# Side-chain changes in a minibinder against a Sphingomonas TNase-like protein

The target is a TNase-like domain-containing protein from an unclassified Sphingomonas.

Target sequence, possibly one domain of the protein: MATAAGVASAASTAAAAASALSGGKAVSARFTICGHAKRIDCMVDGDTFWMAGTKIRIADIDTPETHPPRCASEARAGKAATLEMQALLNAGPFTLVPIKRDVDRYGRKLRIVERDGKSLGEALVRTGLARRYGGGKRAPWCRTGWF

Starting binder sequence: NIARLEDQFVQNYRSQRLAQARARRAAQGRPPLPPGADDDLTDDEYPEDAEFFDLDRMMRDLAAFIAAERRRHQ

Computed backbone of the complex, before any changes:
Amino acid sequence: MATAAGVASAASTAAAAASALSGGKAVSARFTICGHAKRIDCMVDGDTFWMAGTKIRIADIDTPETHPPRCASEARAGKAATLEMQALLNAGPFTLVPIKRDVDRYGRKLRIVERDGKSLGEALVRTGLARRYGGGKRAPWCRTGWF
Amino acid sequence: NIARLEDQFVQNYRSQRLAQARARRAAQGRPPLPPGADDDLTDDEYPEDAEFFDLDRMMRDLAAFIAAERRRHQ
């Protein structure tokens, strides 16, 4: 009686939690845009999201900042990058590939997100919604001198 | 110049939200935000503070502000 209900719930939760942070193992979730509710599976911006209650930074790219943006063009591009990465993640299973450094100074797990051996971050770079990032100072997303 | 007005609006909005977050943390007796937090991590590192910024509301307010400015310019 109680074991049947507990087995279904526990297996779902344990599988999602264990798989979300494991290198090479395919994982999936339905990602929303993060709001006021507890953050489980949701997008912060194009290079940062929550999965299974863990905040993940997509390590190979930089996207425009949205919380808060620094200018109107950054706000628009950041929203577009967020929605595009959300769509890519929601399209099907992917893997979270660890890099040498596991956690950044802000406590975010550092991962490359791959599908079929290809980086989803690189897919954003090809559309112009992200830039390749290897560490160091991030280039600004706001135009200067164009007024 | 509309582009400059848009960027000033966003920067003012950002500055007010960051100031509110710092004030709220101080009132709660929580540690201050680290020196680099205004670059990347104000509301995302602190879920209790995440609600002080709403991108969609800011973008709606910006659109309303610009619409009003265009009416003034004819």

All structures and outcomes described here are predicted by a model, and none comes from an experiment.

## The binder's central loop and first helix

The first step changes Asp44Ala in the binder's central loop, and computed binding goes up. Asp44 lies against target Lys55 but also near the negative charge of target Glu65, whereas alanine rests on target Tyr106. Relief of the repulsion between two acids is a likely reason. Ala44 is carried forward.

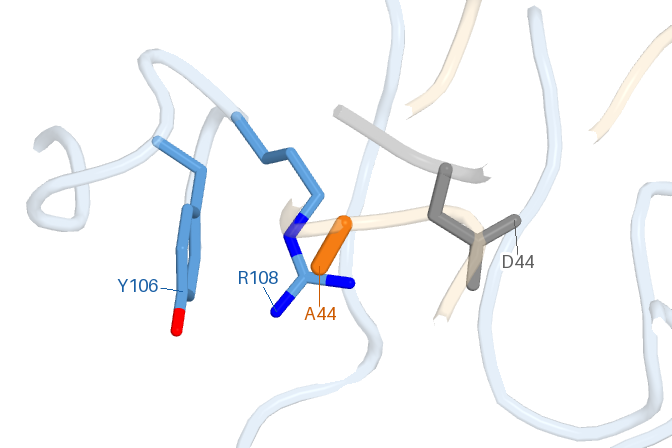
Asp44Ala near target Tyr106 and Arg108, with the old binder overlaid on the new pose, the old side chain gray, the new one orange and target residues blue. Here and below, any dashes link polar atoms that lie close in one sampled model; the discussion ignores those that don't recur across predictions.

Gln11Arg, in the first helix, leaves predicted binding about the same. Glutamine forms a hydrogen bond to the backbone of target Arg70, while arginine finds no lasting partner, so that bond appears dispensable. The best design so far keeps glutamine.

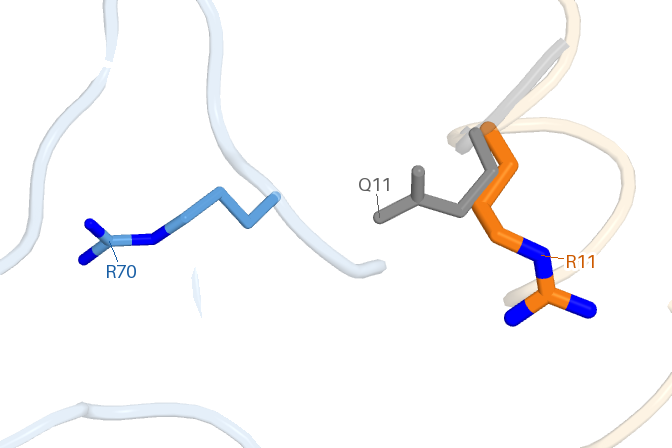
Gln11Arg beside target Arg70.

Further along this helix, Arg17Phe is predicted to strengthen binding. Arginine only grazes target His67 and Pro68, but phenylalanine settles against Pro68. Aromatic rings pair well with the nonpolar ring of proline, which may explain the gain. Phe17 joins Ala44 in the best design so far.

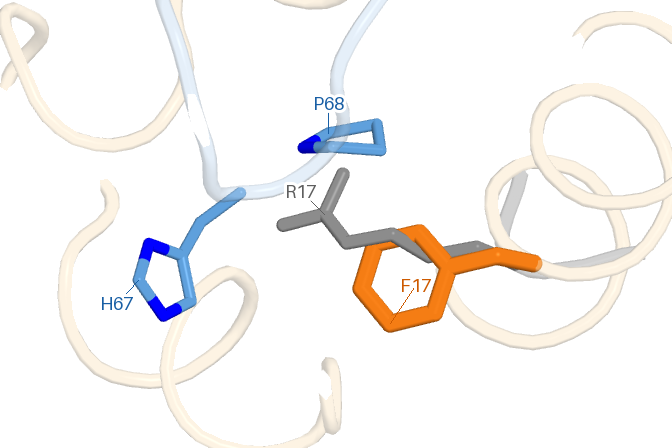
Arg17Phe with target His67 and Pro68.

## The binder's first and third helices

Leu62Ala, in the third helix, is predicted to be tolerated, without benefit. Leucine just reaches target Ala72 and Arg76, and alanine falls short of both. Such marginal contact seems to contribute little, and Leu62 stays.

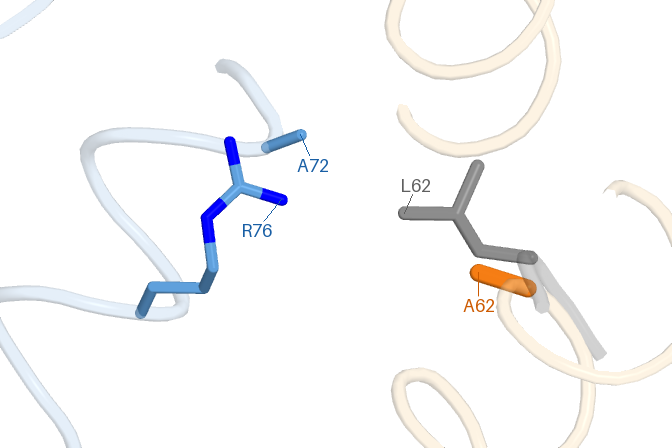
Leu62Ala opposite target Ala72 and Arg76.

With Met59Tyr, one turn away, the design is less likely to bind, by the model. Methionine lies along target Arg76 and Lys79. Tyrosine touches both, adds target Ala75 and hydrogen-bonds to the backbone of Ala75 and Arg76. These added contacts do not explain the loss, though a flexible chain may fit this target helix better than a rigid ring. Met59 is kept.

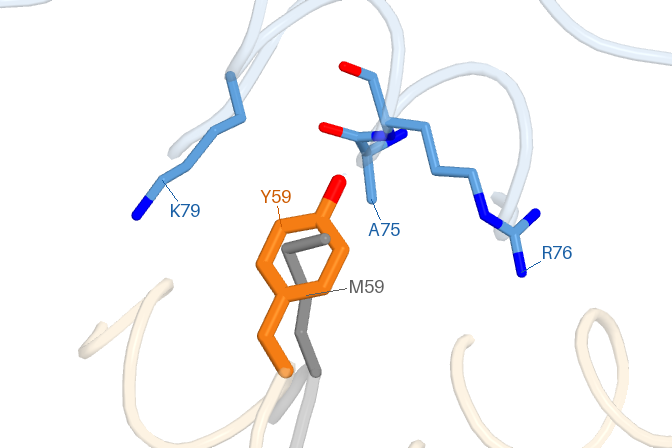
Met59Tyr with target Ala75, Arg76 and Lys79.

The next step repeats Gln11Arg, now with Phe17 present, and the change is predicted to be advantageous. In this setting both glutamine and arginine merely brush target Arg70, so the contacts offer no reason. A change can evidently fare differently once its surroundings differ. Arg11 enters the best design so far.

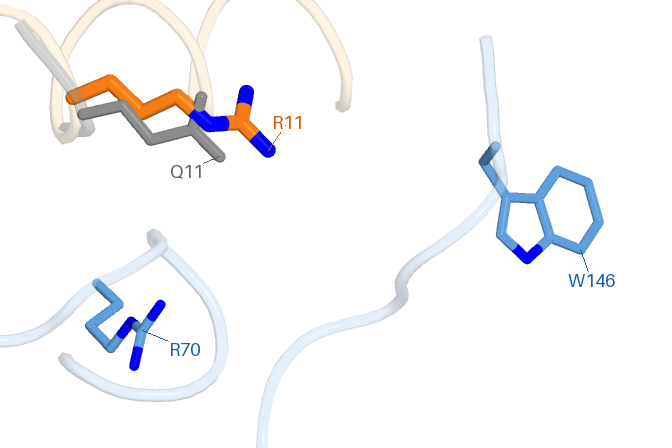
Gln11Arg with target Arg70 and Trp146.

Back in the third helix, Leu62Phe is predicted to destabilize the complex. The ring presses on target Ala72 and Arg76, which leucine hardly reaches, but binder Met59 loses target Lys79 and binder Glu45 loses a hydrogen bond to target Tyr106. Since alanine is tolerated here, extra bulk may disturb more useful contacts. Leucine remains.

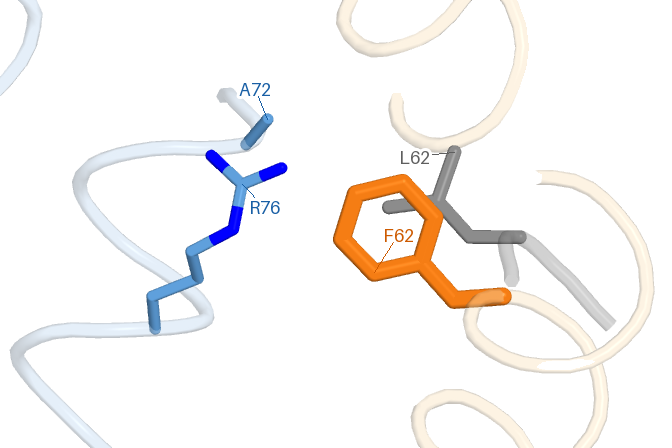
Leu62Phe opposite target Ala72 and Arg76.

Computed binding holds steady with Ala3Ile, near the start of the first helix. Either side chain only skims target Arg143, so the larger one apparently buries little extra surface. The change is not adopted.

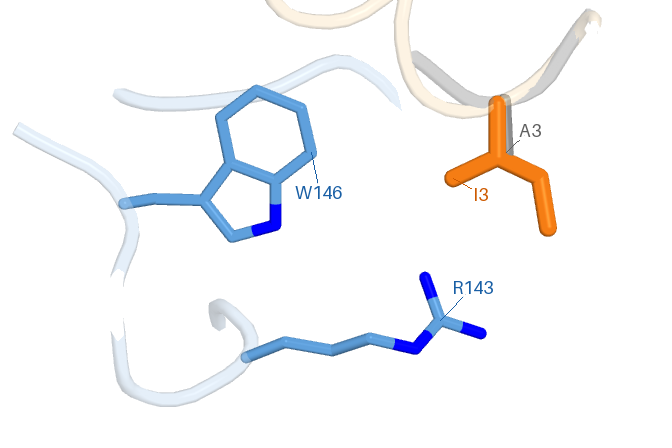
Ala3Ile near target Arg143 and Trp146.

## The binder's central loop and second helix

Ala50Leu, in the second helix, makes little difference to predicted binding. Alanine sits against target His67, while leucine, despite its size, makes only glancing contact. The binder's central loop also trades some contacts for others, with no apparent net effect. Ala50 stays.

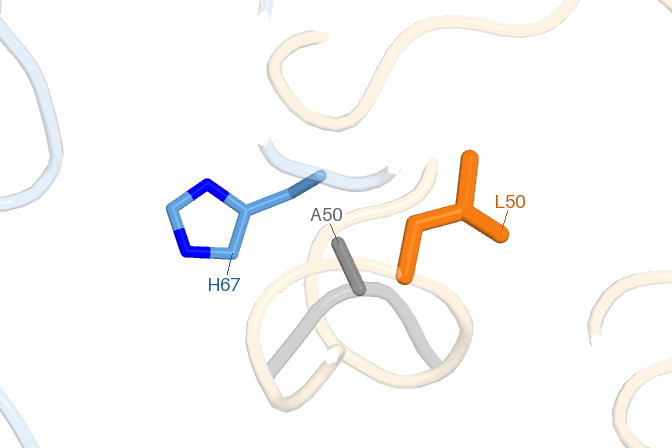
Ala50Leu beside target His67.

In the loop, Ala44Phe is predicted to weaken binding. Phenylalanine keeps alanine's contact with target Tyr106 and extends to target Arg108 and Arg138. However, binder Glu45 loses its hydrogen bond to Tyr106, and binder Phe52 leaves target His36. Alanine outranks both aspartate and phenylalanine, suggesting that this site suits a small, uncharged residue, and it is retained.

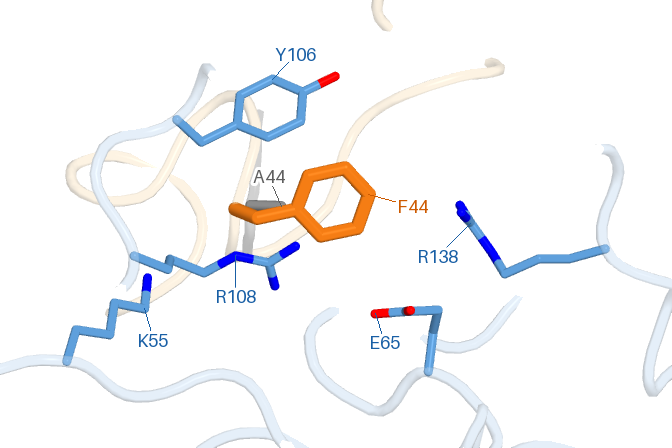
Ala44Phe among target Lys55, Glu65, Tyr106, Arg108 and Arg138.

Glu51Tyr, in the second helix, sends computed binding down. Glutamate lies at the fringe of target His36 and Arg39, and tyrosine has no persistent contact. Binder Leu41 and Thr42 lose contacts and Glu45 its hydrogen bond, although binder Asp40 gains one to target Tyr106. This rearrangement, or a lost attraction to Arg39, could be responsible. The change is dropped.

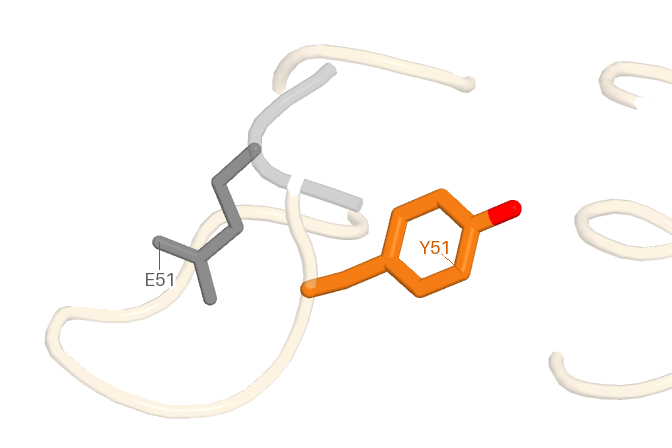
Glu51Tyr, with the old binder overlaid on the new pose and no target residue near enough to draw.

Shortening a loop side chain with Glu45Asp is predicted to be neutral. Glutamate forms a salt bridge with target Arg105 and both touches and hydrogen-bonds to target Tyr106, while aspartate scarcely reaches Tyr106. The contacts do not show why this costs so little. The best design so far keeps Glu45.

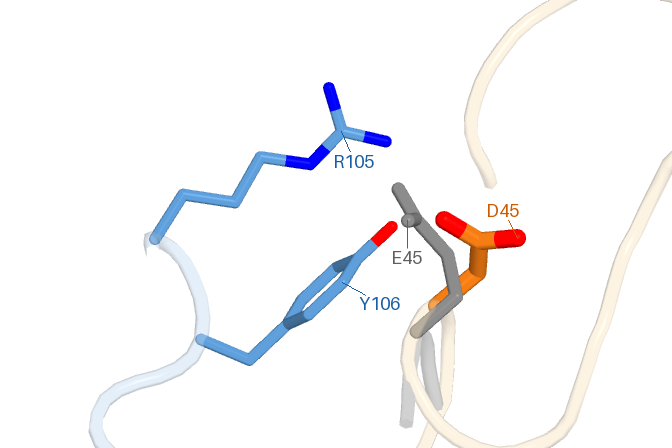
Glu45Asp with target Arg105 and Tyr106.

## The binder's third helix and the loop before it

Asp56Trp, in the third helix, is predicted to be severely damaging. Aspartate's salt bridge with target Lys79 disappears, and tryptophan lies against target Ala75 and Arg76 instead. The binder moves on the target, and its Leu41, Thr42 and Asp43 lose contacts. Both the missing charge and the added bulk may contribute. Asp56 stays.

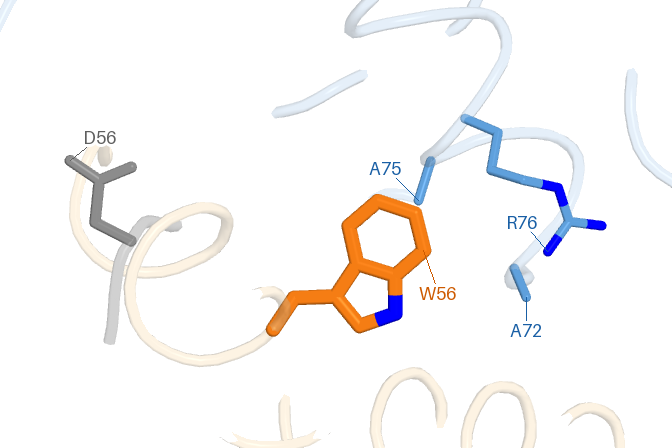
Asp56Trp near target Ala72, Ala75 and Arg76, with the old binder overlaid on the new pose.

In the preceding loop, Phe53Met makes the design less likely to bind, by the model. Phenylalanine spans target His67, Pro68 and Pro69, whereas methionine misses Pro69. Binder Ala50 and Phe52 also lose their contacts. A broad, flat ring probably covers this stretch better than a slender chain, and Phe53 is kept.

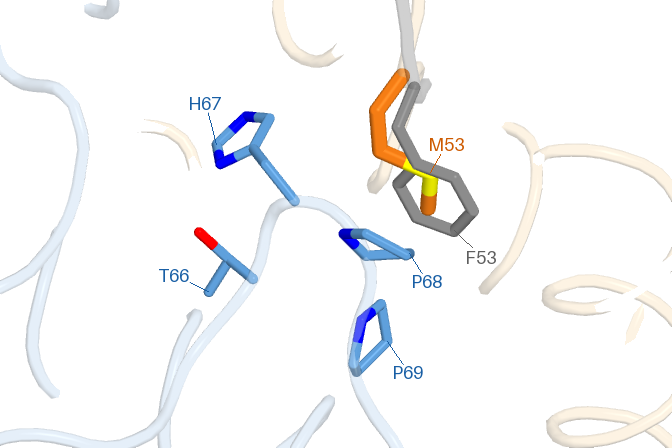
Phe53Met along target Thr66, His67, Pro68 and Pro69.

## The binder's first and second helices

Predicted binding is essentially unchanged by Asp7Tyr in the first helix. Aspartate's hydrogen bond to the backbone of target Ala72 gives way to contact between tyrosine and target Phe147. The two interactions may roughly offset each other. Asp7 remains.

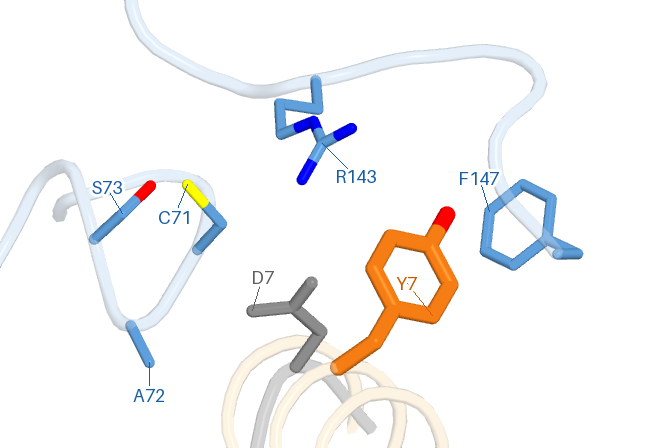
Asp7Tyr with target Cys71, Ala72, Ser73, Arg143 and Phe147.

Arg4Lys, a turn earlier, is predicted to weaken binding. Arginine lightly touches target Trp146, and lysine comes similarly close to target Arg143. The charge is preserved, and such faint contacts leave the result unexplained. Arg4 is retained.

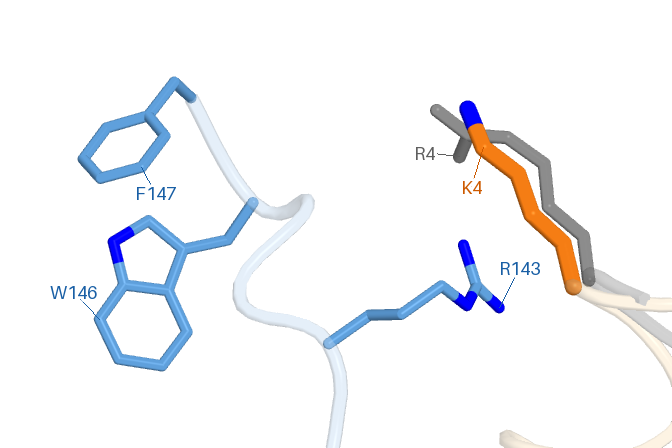
Arg4Lys near target Arg143, Trp146 and Phe147.

With Val10Glu, in the same helix, computed binding goes down. Valine nestles against target Pro69, Cys71 and Ala72, while glutamate exchanges Ala72 for target Arg70. Binder Asp7 and Arg14 lose their hydrogen bonds to the target backbone, and binder Met58 leaves Pro69. A longer, charged side chain likely fits this largely nonpolar patch poorly. Val10 stays.

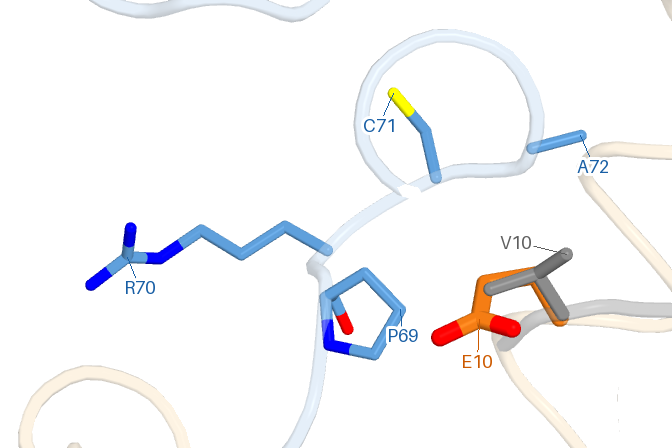
Val10Glu with target Pro69, Arg70, Cys71 and Ala72.

Ala50Asp, in the second helix, is predicted to destabilize the complex. Aspartate keeps the contact with target His67 and adds salt bridges to target Arg39 and Lys55. Meanwhile binder Asp43 loses its own bridge to Lys55, pairs with target Arg138 and approaches the like charge of target Glu65. As leucine is tolerated here, competition between the binder's acids seems a likelier cause than size. Alanine is kept.

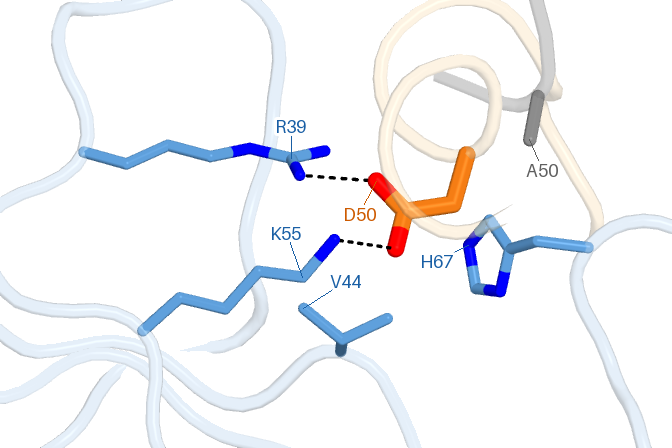
Ala50Asp among target Arg39, Val44, Lys55 and His67.

Arg11Met, in the first helix, leaves the design about as likely to bind, by the model. Arginine's faint contact with target Arg70 is replaced by methionine resting on target Phe147, so a positive charge does not appear essential here. Arg11 remains.

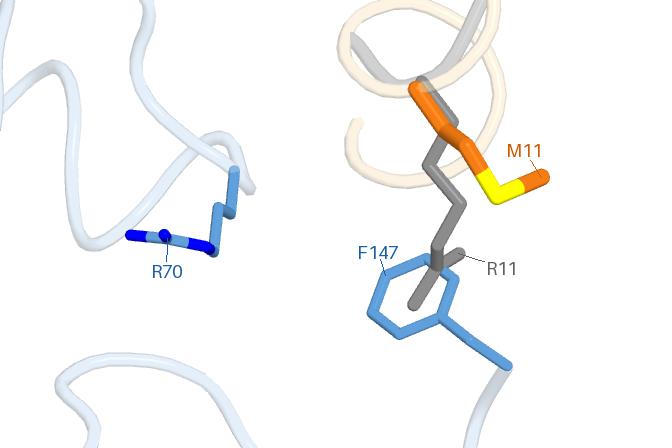
Arg11Met with target Arg70 and Phe147.

## The whole interface

The best design overall carries Gln11Arg, Arg17Phe and Asp44Ala. It is predicted to bind far better than the starting design, and the model is confident in its interface.

Final binder sequence: NIARLEDQFVRNYRSQFLAQARARRAAQGRPPLPPGADDDLTDAEYPEDAEFFDLDRMMRDLAAFIAAERRRHQ

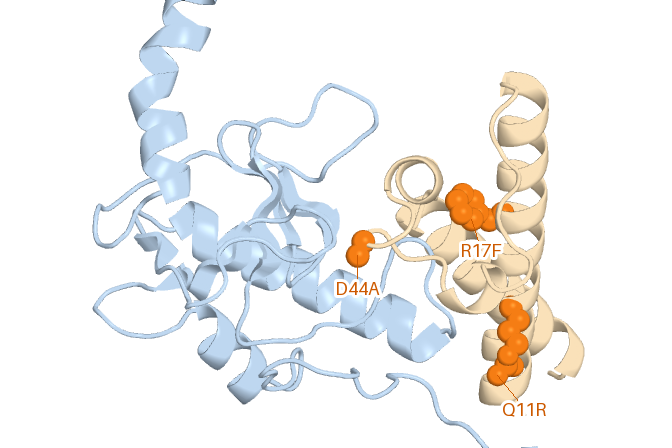
The final complex, with the target pale blue, the binder pale orange and the side chains that differ from the start shown as orange spheres.

The predictions favor nonpolar cover for the target stretch from His67 to Ala72: aromatic rings at binder positions 17 and 53, and a compact valine at 10. Binder Leu41, Leu55 and Met58 add to this cover, and Arg14 hydrogen-bonds to the target backbone, though none of these is varied. Facing target Arg76 and Lys79, the predictions favor a flexible methionine at binder position 59 and an aspartate at 56 to pair with the lysine.

Near target Glu65 and Tyr106, a small, neutral residue fares best at binder position 44. At binder position 11, arginine and methionine do about equally well with Phe17 present, while positions 3, 7 and 45 tolerate the replacements tried.

The changes to avoid, by the model, are above all tryptophan at binder position 56, then acids at 10, 44 and 50, aromatic rings at 44, 51, 59 and 62, methionine at 53 and lysine at 4. Several of these add contacts locally while others are lost nearby, so a side chain is best judged by its predicted effect on the whole interface.